The starting design is a nanobody (VHH) that sits across a helical patch and a neighbouring strand of its target, a BolA family protein from Pseudomonadota. All structures and outcomes here are computed rather than measured, with each edit's effect inferred from how a predictive model rates the interface.

Target sequence: MNNSQRLERMQQLIQDALKPTQLEIIDDSHKHIGHAGARDGKGHFTVIIQSEALEGKRMLQQHRAVYDALGDMMETDIHALAIKVIK

Starting design: DVQLVESGGGLVQAGGSLRLSCAASGFTLNDYNMYWGRQAPGKGREWVSGIEAGSDYTAYASSVKGRFTISRDNAKNTLYLQMNNLKPEDTALYYCARVVEIEKGLYLLYWGQGTQVTVSS

Residues are numbered sequentially along each chain, not by an antibody scheme. The binder's CDR1 and CDR2 gather around target Leu60, and binder Glu52 forms a salt bridge with target Arg58. CDR3 runs beside the target strand, making backbone hydrogen bonds to its Leu81 and Ile83. The framework also takes part, meeting helical target residues from Arg64 to Glu75.

The first design puts isoleucine in place of Asn33 in CDR1, and predicted binding is weaker. The asparagine rests against target Leu60, whereas the variant cannot be placed on the target with confidence. A hydrophobic neighbour might seem to suit leucine, but isoleucine's branched shape may fit this spot poorly.

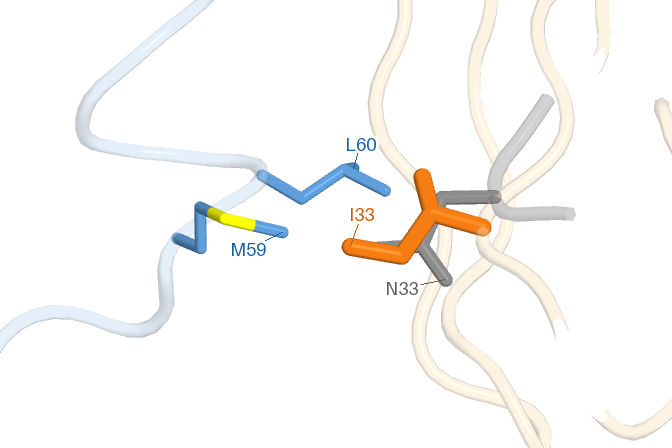
Isoleucine in place of binder Asn33 near target Met59 and Leu60, with the old side chain gray, the new one orange and target residues blue. Only one of the repeated predictions is pictured each time, with dashes for its possible hydrogen bonds; only those that persist from model to model count as bonds in the text.

With isoleucine in place of Tyr107 in CDR3, predicted affinity falls. The tyrosine lies against target Met59 and His63 while its backbone pairs with target Ile83. No reliable binding mode emerges for the variant, so the contacts cannot show which of these interactions suffers.

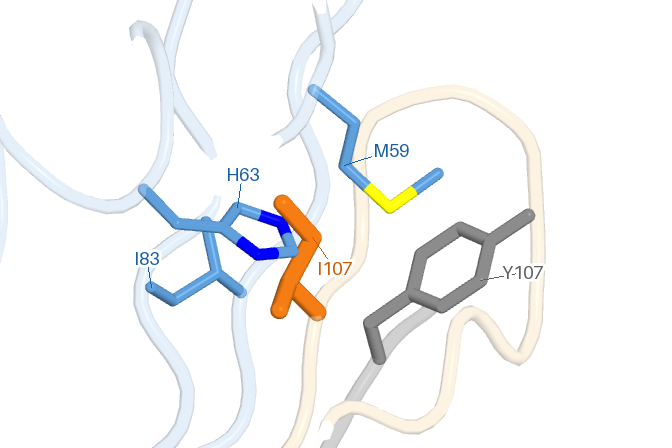
Isoleucine in place of binder Tyr107, overlaid on the earlier design's pose, with target Met59, His63 and Ile83.

Glutamate in place of Leu109, further along CDR3, is predicted to destabilize the complex. The leucine touches target Ile83 and shares a backbone hydrogen bond with target Leu81. With glutamate the binder's position becomes uncertain, plausibly because a charge is costly to bury beside these hydrophobic residues.

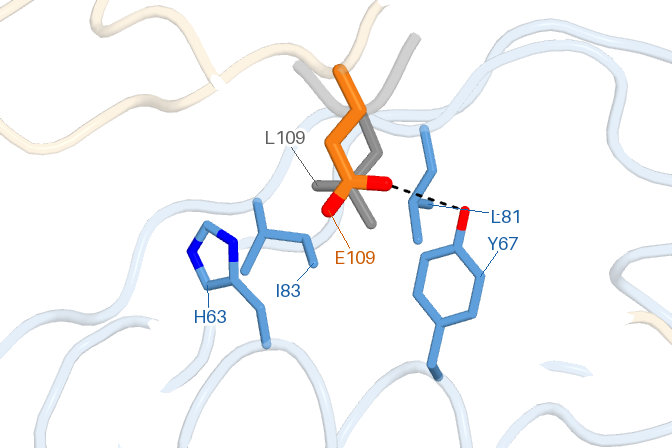
Glutamate in place of binder Leu109, with target His63, Tyr67, Leu81 and Ile83.

Phenylalanine in place of Tyr107 leaves predicted affinity about the same. The new ring still meets target Met59 and His63, and the backbone bond to target Ile83 holds, suggesting that the tyrosine hydroxyl adds little. The starting sequence remains the working design.

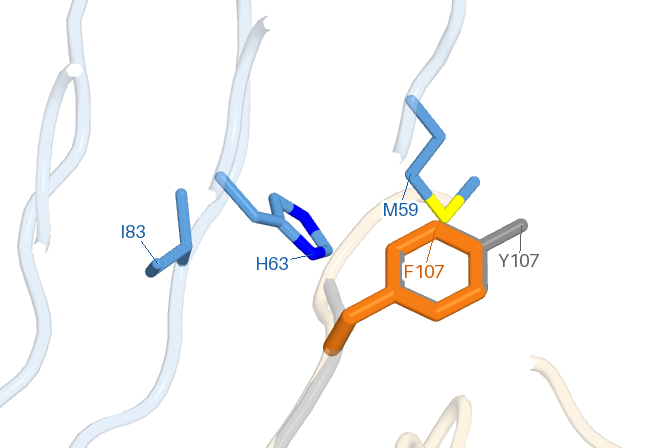
Phenylalanine in place of binder Tyr107, with target Met59, His63 and Ile83.

Asparagine in place of Tyr107 is predicted to be tolerated, though it is not carried forward. It keeps the tyrosine's partners, while some contacts elsewhere drop away, including that of binder Trp111 with target Met74. A ring therefore seems unnecessary, and isoleucine's difficulty may be its branching next to the backbone, which tyrosine, phenylalanine and asparagine all lack.

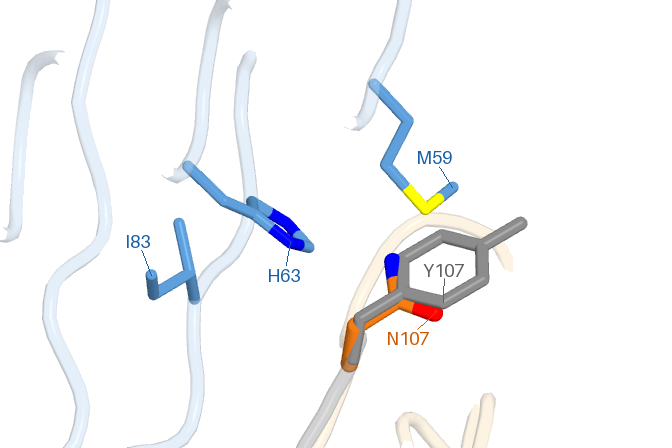
Asparagine in place of binder Tyr107, with target Met59, His63 and Ile83.

With leucine in place of Val99 in CDR3, predicted binding is far stronger. Valine only grazes target Met59 and His63, while the longer leucine settles against both, probably filling a gap. Elsewhere, binder Tyr57 gains a hydrogen bond to target Gln61, binder Tyr35 lets go of target His63, and binder Arg45 no longer lies against target Tyr67. This becomes the working design.

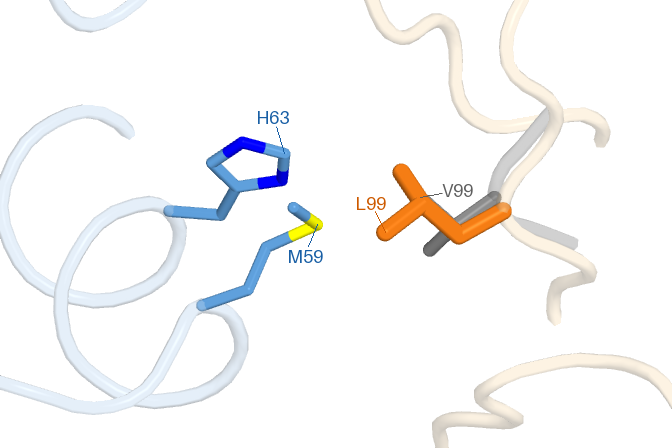
Leucine in place of binder Val99, with target Met59 and His63.

Leucine in place of Gly50 in CDR2 makes predicted affinity fall sharply. The glycine lies just within reach of target Leu60, but the leucine finds no lasting partner and the binder shifts. Its Glu52 loses packing against target Arg58 and its Tyr57 loses the bond to target Gln61, despite gains around target Met74 and Leu81. There may simply be no room for a large side chain.

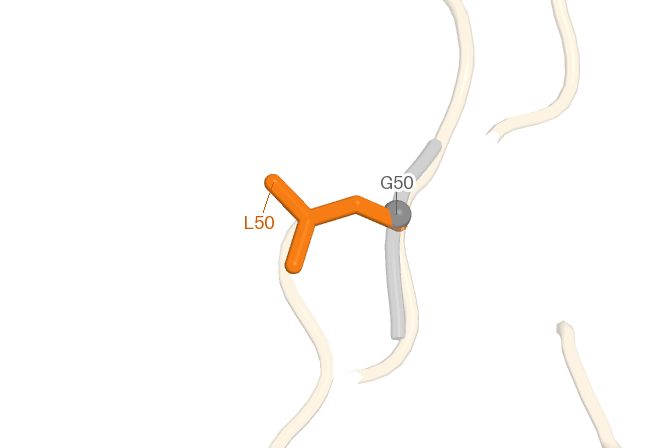
Leucine in place of binder Gly50, with the old binder overlaid on the new pose and no target residue near enough to draw.

Valine in place of Leu108 in CDR3 makes little difference to predicted binding and is not kept. Leucine spans target Ala80, Leu81 and Ala82, while valine reaches only Ala82. The wider hydrophobic coverage of this strand appears to be dispensable.

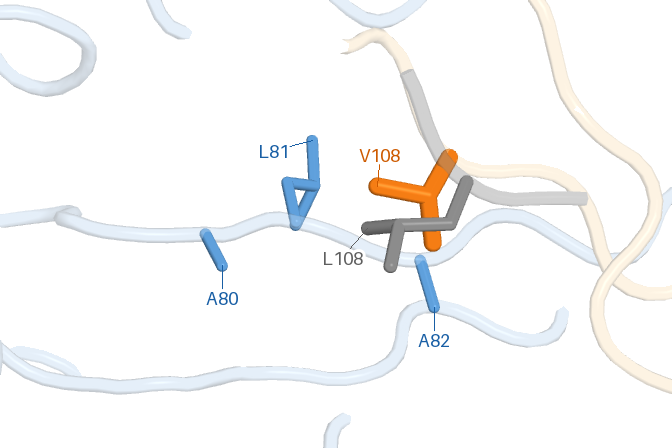
Valine in place of binder Leu108, with target Ala80, Leu81 and Ala82.

Glutamate in place of Tyr35 in CDR1 is predicted to be severely damaging. In the working design the tyrosine leans on target Leu60, and after the edit no convincing complex is modelled. Trading a broad ring for a carboxylate probably both uncovers that leucine and puts a charge in a nonpolar setting.

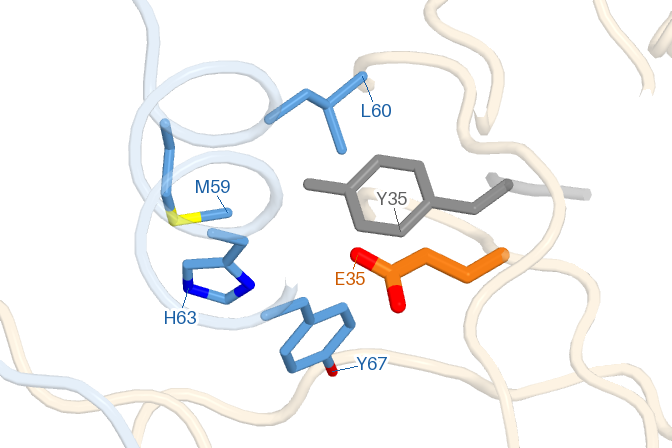
Glutamate in place of binder Tyr35, with target Met59, Leu60, His63 and Tyr67.

With asparagine in place of Ile51 in CDR2, predicted affinity decreases. Either residue only brushes target Leu60, so direct contact does not explain the result. Among other changes, binder Tyr60 loses a backbone hydrogen bond to target Arg64, while binder Leu109 gains one to target Leu81. The isoleucine may matter mainly as internal support for the loop.

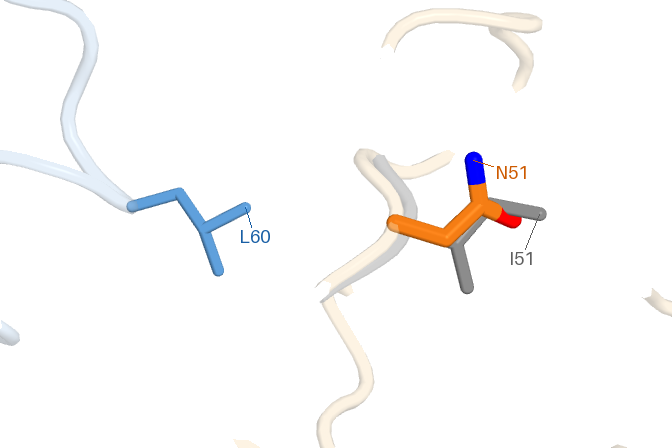
Asparagine in place of binder Ile51, with target Leu60.

Threonine in place of Gly50 weakens predicted binding. Glycine's faint contact with target Leu60 gives way to no consistent contact. Binder Glu52 loses packing against target Arg58 and binder Gln39 parts from target Glu75, although contacts form at target Met74 and Leu81. Threonine costs less than the larger leucine, as would be expected if space here is tight.

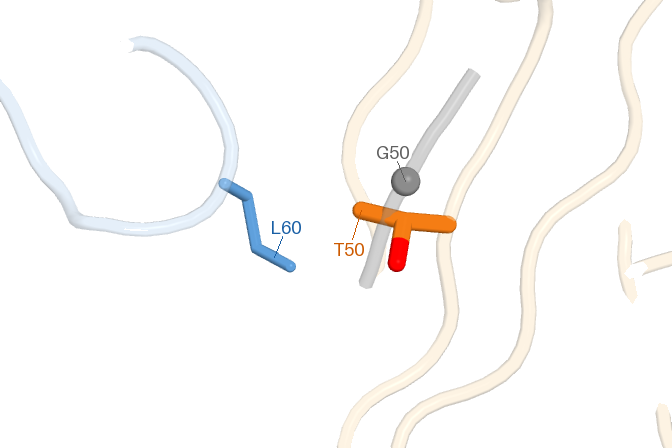
Threonine in place of binder Gly50, with target Leu60.

Glutamine in place of Leu108 is predicted to stabilize the complex. It keeps contact with target Ala82 and gives up target Ala80 and Leu81, while binder Gly44 gains a backbone hydrogen bond to target Glu75. Valine has the same reduced footprint without the benefit, so local contacts do not account for the gain, though a flexible polar group may be more comfortable here. The edit joins Leu99 in the working design.

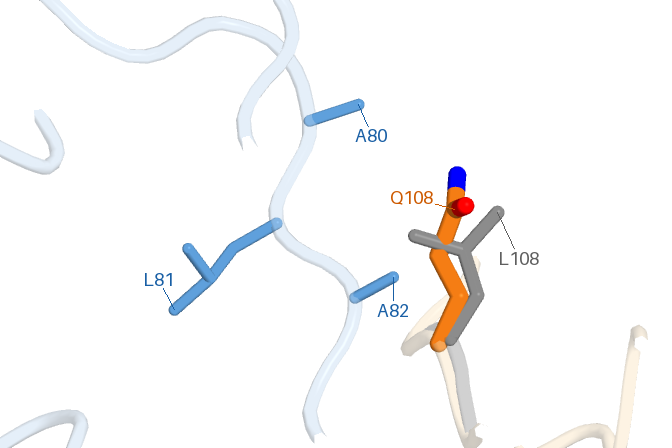
Glutamine in place of binder Leu108, with target Ala80, Leu81 and Ala82.

With arginine in place of Tyr35, predicted binding is much weaker. The ring that covers target Leu60 is gone, and the binder has no dependable placement. Since both a positive and a negative residue fare badly, the likely need is for an uncharged packing surface.

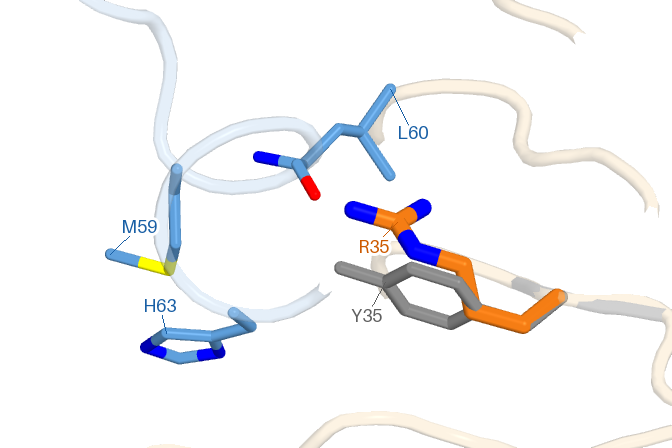
Arginine in place of binder Tyr35, overlaid on the earlier design's pose, with target Met59, Leu60 and His63.

Aspartate in place of Lys104 in CDR3 leaves predicted affinity essentially unchanged. Both residues make a backbone hydrogen bond to target Lys84. Reversing the charge near a target lysine might look attractive, but no salt bridge appears, and a backbone interaction need not depend on the side chain. The working design keeps its lysine.

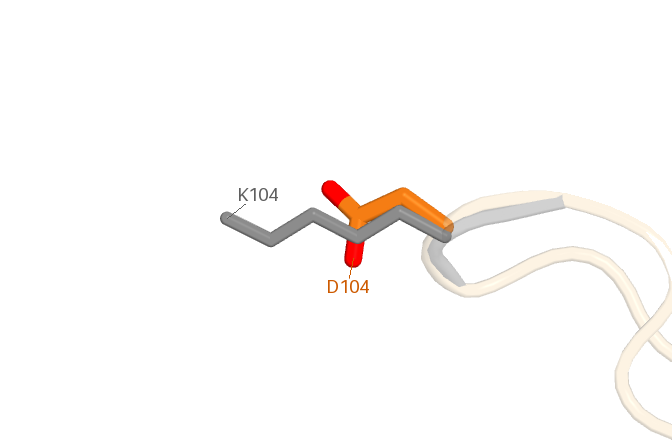
Aspartate in place of binder Lys104, with no target residue near enough to draw.

With tyrosine in place of Gln108, predicted affinity falls. Contact moves from target Ala82 to target Ala80, which suggests that the rigid ring cannot sit where the glutamine does and has to turn elsewhere along the strand.

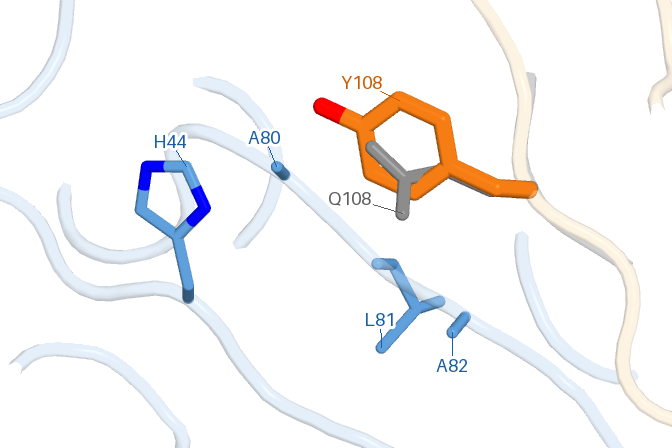
Tyrosine in place of binder Gln108, with target His44, Ala80, Leu81 and Ala82.

Phenylalanine in place of Gln108 is predicted to destabilize the complex greatly. Where glutamine rests on target Ala82, this variant yields no trustworthy arrangement at all. Aromatic bulk seems unwelcome here, perhaps more so without a polar tip that can face water.

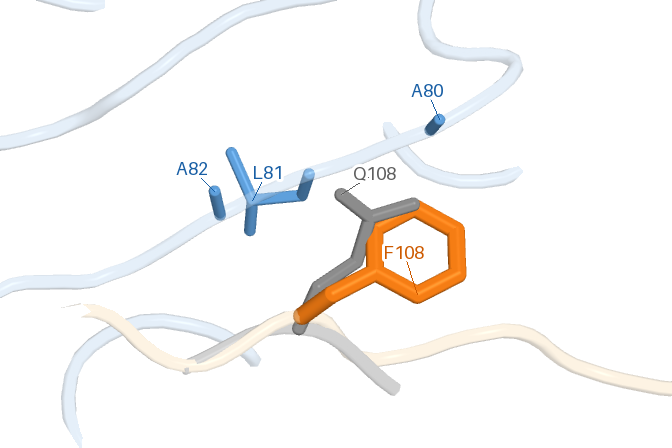
Phenylalanine in place of binder Gln108, with target Ala80, Leu81 and Ala82.

Isoleucine in place of Leu106 in CDR3 is predicted to be tolerated, with no clear gain, and is not adopted. It holds on to target Ala82 and Lys84 but loses target Thr46 and Ile83, and the bond from binder Gly44 to target Glu75 disappears. The exact shape of this hydrophobic side chain appears to matter little.

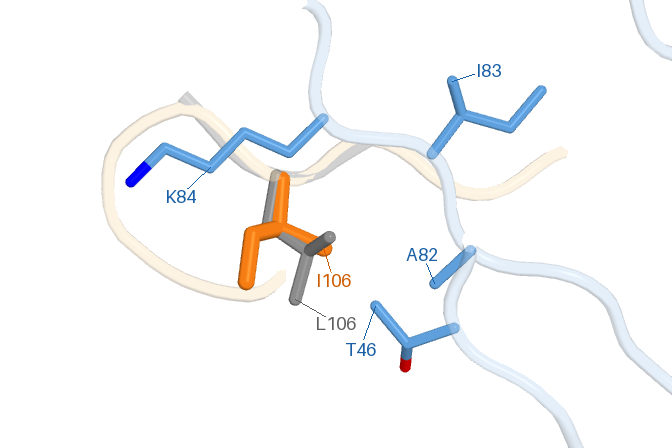
Isoleucine in place of binder Leu106, with target Thr46, Ala82, Ile83 and Lys84.

With leucine in place of Ala59 in CDR2, predicted affinity rises. Alanine scarcely reaches target Gln61, whereas leucine lies across target Leu60, Gln61 and Arg64. The gain probably comes from covering more of the helix, since even glutamine and arginine offer nonpolar stems to a hydrophobic neighbour. The edit is carried into the working design.

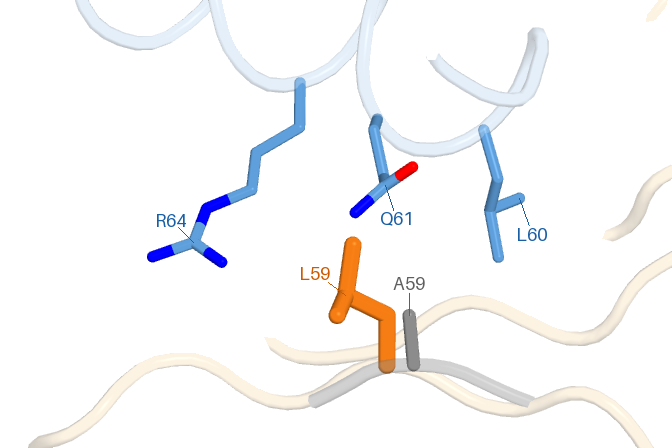
Leucine in place of binder Ala59, with target Leu60, Gln61 and Arg64.

Threonine in place of Tyr57 in CDR2 is predicted to be damaging. The tyrosine contacts target Arg58 and Leu60 and hydrogen-bonds to target Gln61. Threonine retains only Arg58, and although it also carries a hydroxyl, it is apparently too short to reach the other partners.

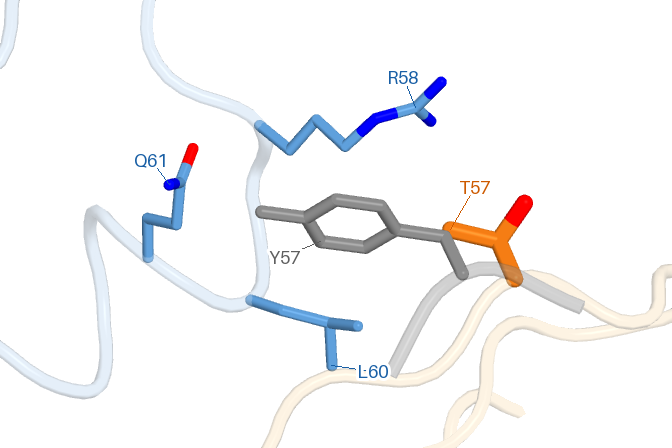
Threonine in place of binder Tyr57, with target Arg58, Leu60 and Gln61.

The best design of the series combines leucine in place of Ala59, leucine in place of Val99 and glutamine in place of Leu108. Its predicted binding is far stronger than that of the starting design, and its interface is modelled with confidence.

Final design: DVQLVESGGGLVQAGGSLRLSCAASGFTLNDYNMYWGRQAPGKGREWVSGIEAGSDYTLYASSVKGRFTISRDNAKNTLYLQMNNLKPEDTALYYCARLVEIEKGLYQLYWGQGTQVTVSS

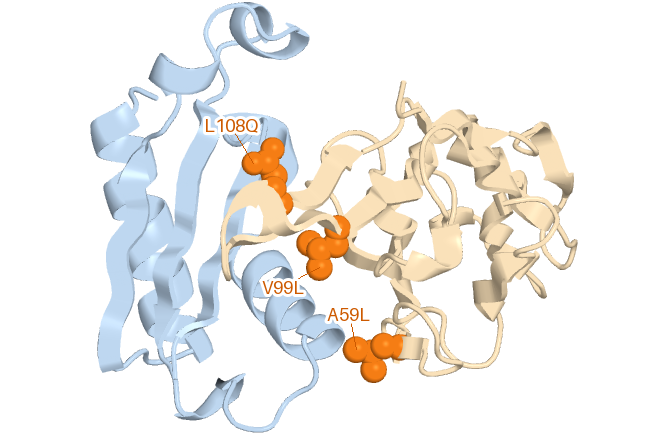
The whole final complex, with the target pale blue, the binder pale orange and side chains that differ from the start as orange spheres.

Against this target, the predictions favor a binder that closely covers the helical surface from target Met59 to Arg64. Leucine at binder position 99 gives the largest gain, meeting target Met59 and His63, and leucine at binder position 59 extends the coverage. Around target Leu60, they favor keeping binder Asn33, Tyr35 and Tyr57, while binder Glu52 retains its salt bridge to target Arg58. Along the target strand, binder position 107 pairs with target Ile83 through its backbone and accepts tyrosine, phenylalanine or asparagine. Binder position 106 takes leucine or isoleucine, and 108 does best with glutamine among the residues tried.

In the binder, the predictions argue against a charge at 35, glutamate at 109, isoleucine at 33 or 107, an aromatic ring at 108 and a short side chain at 57. They also favor leaving binder Gly50 and Ile51 alone, even though these hardly meet the target.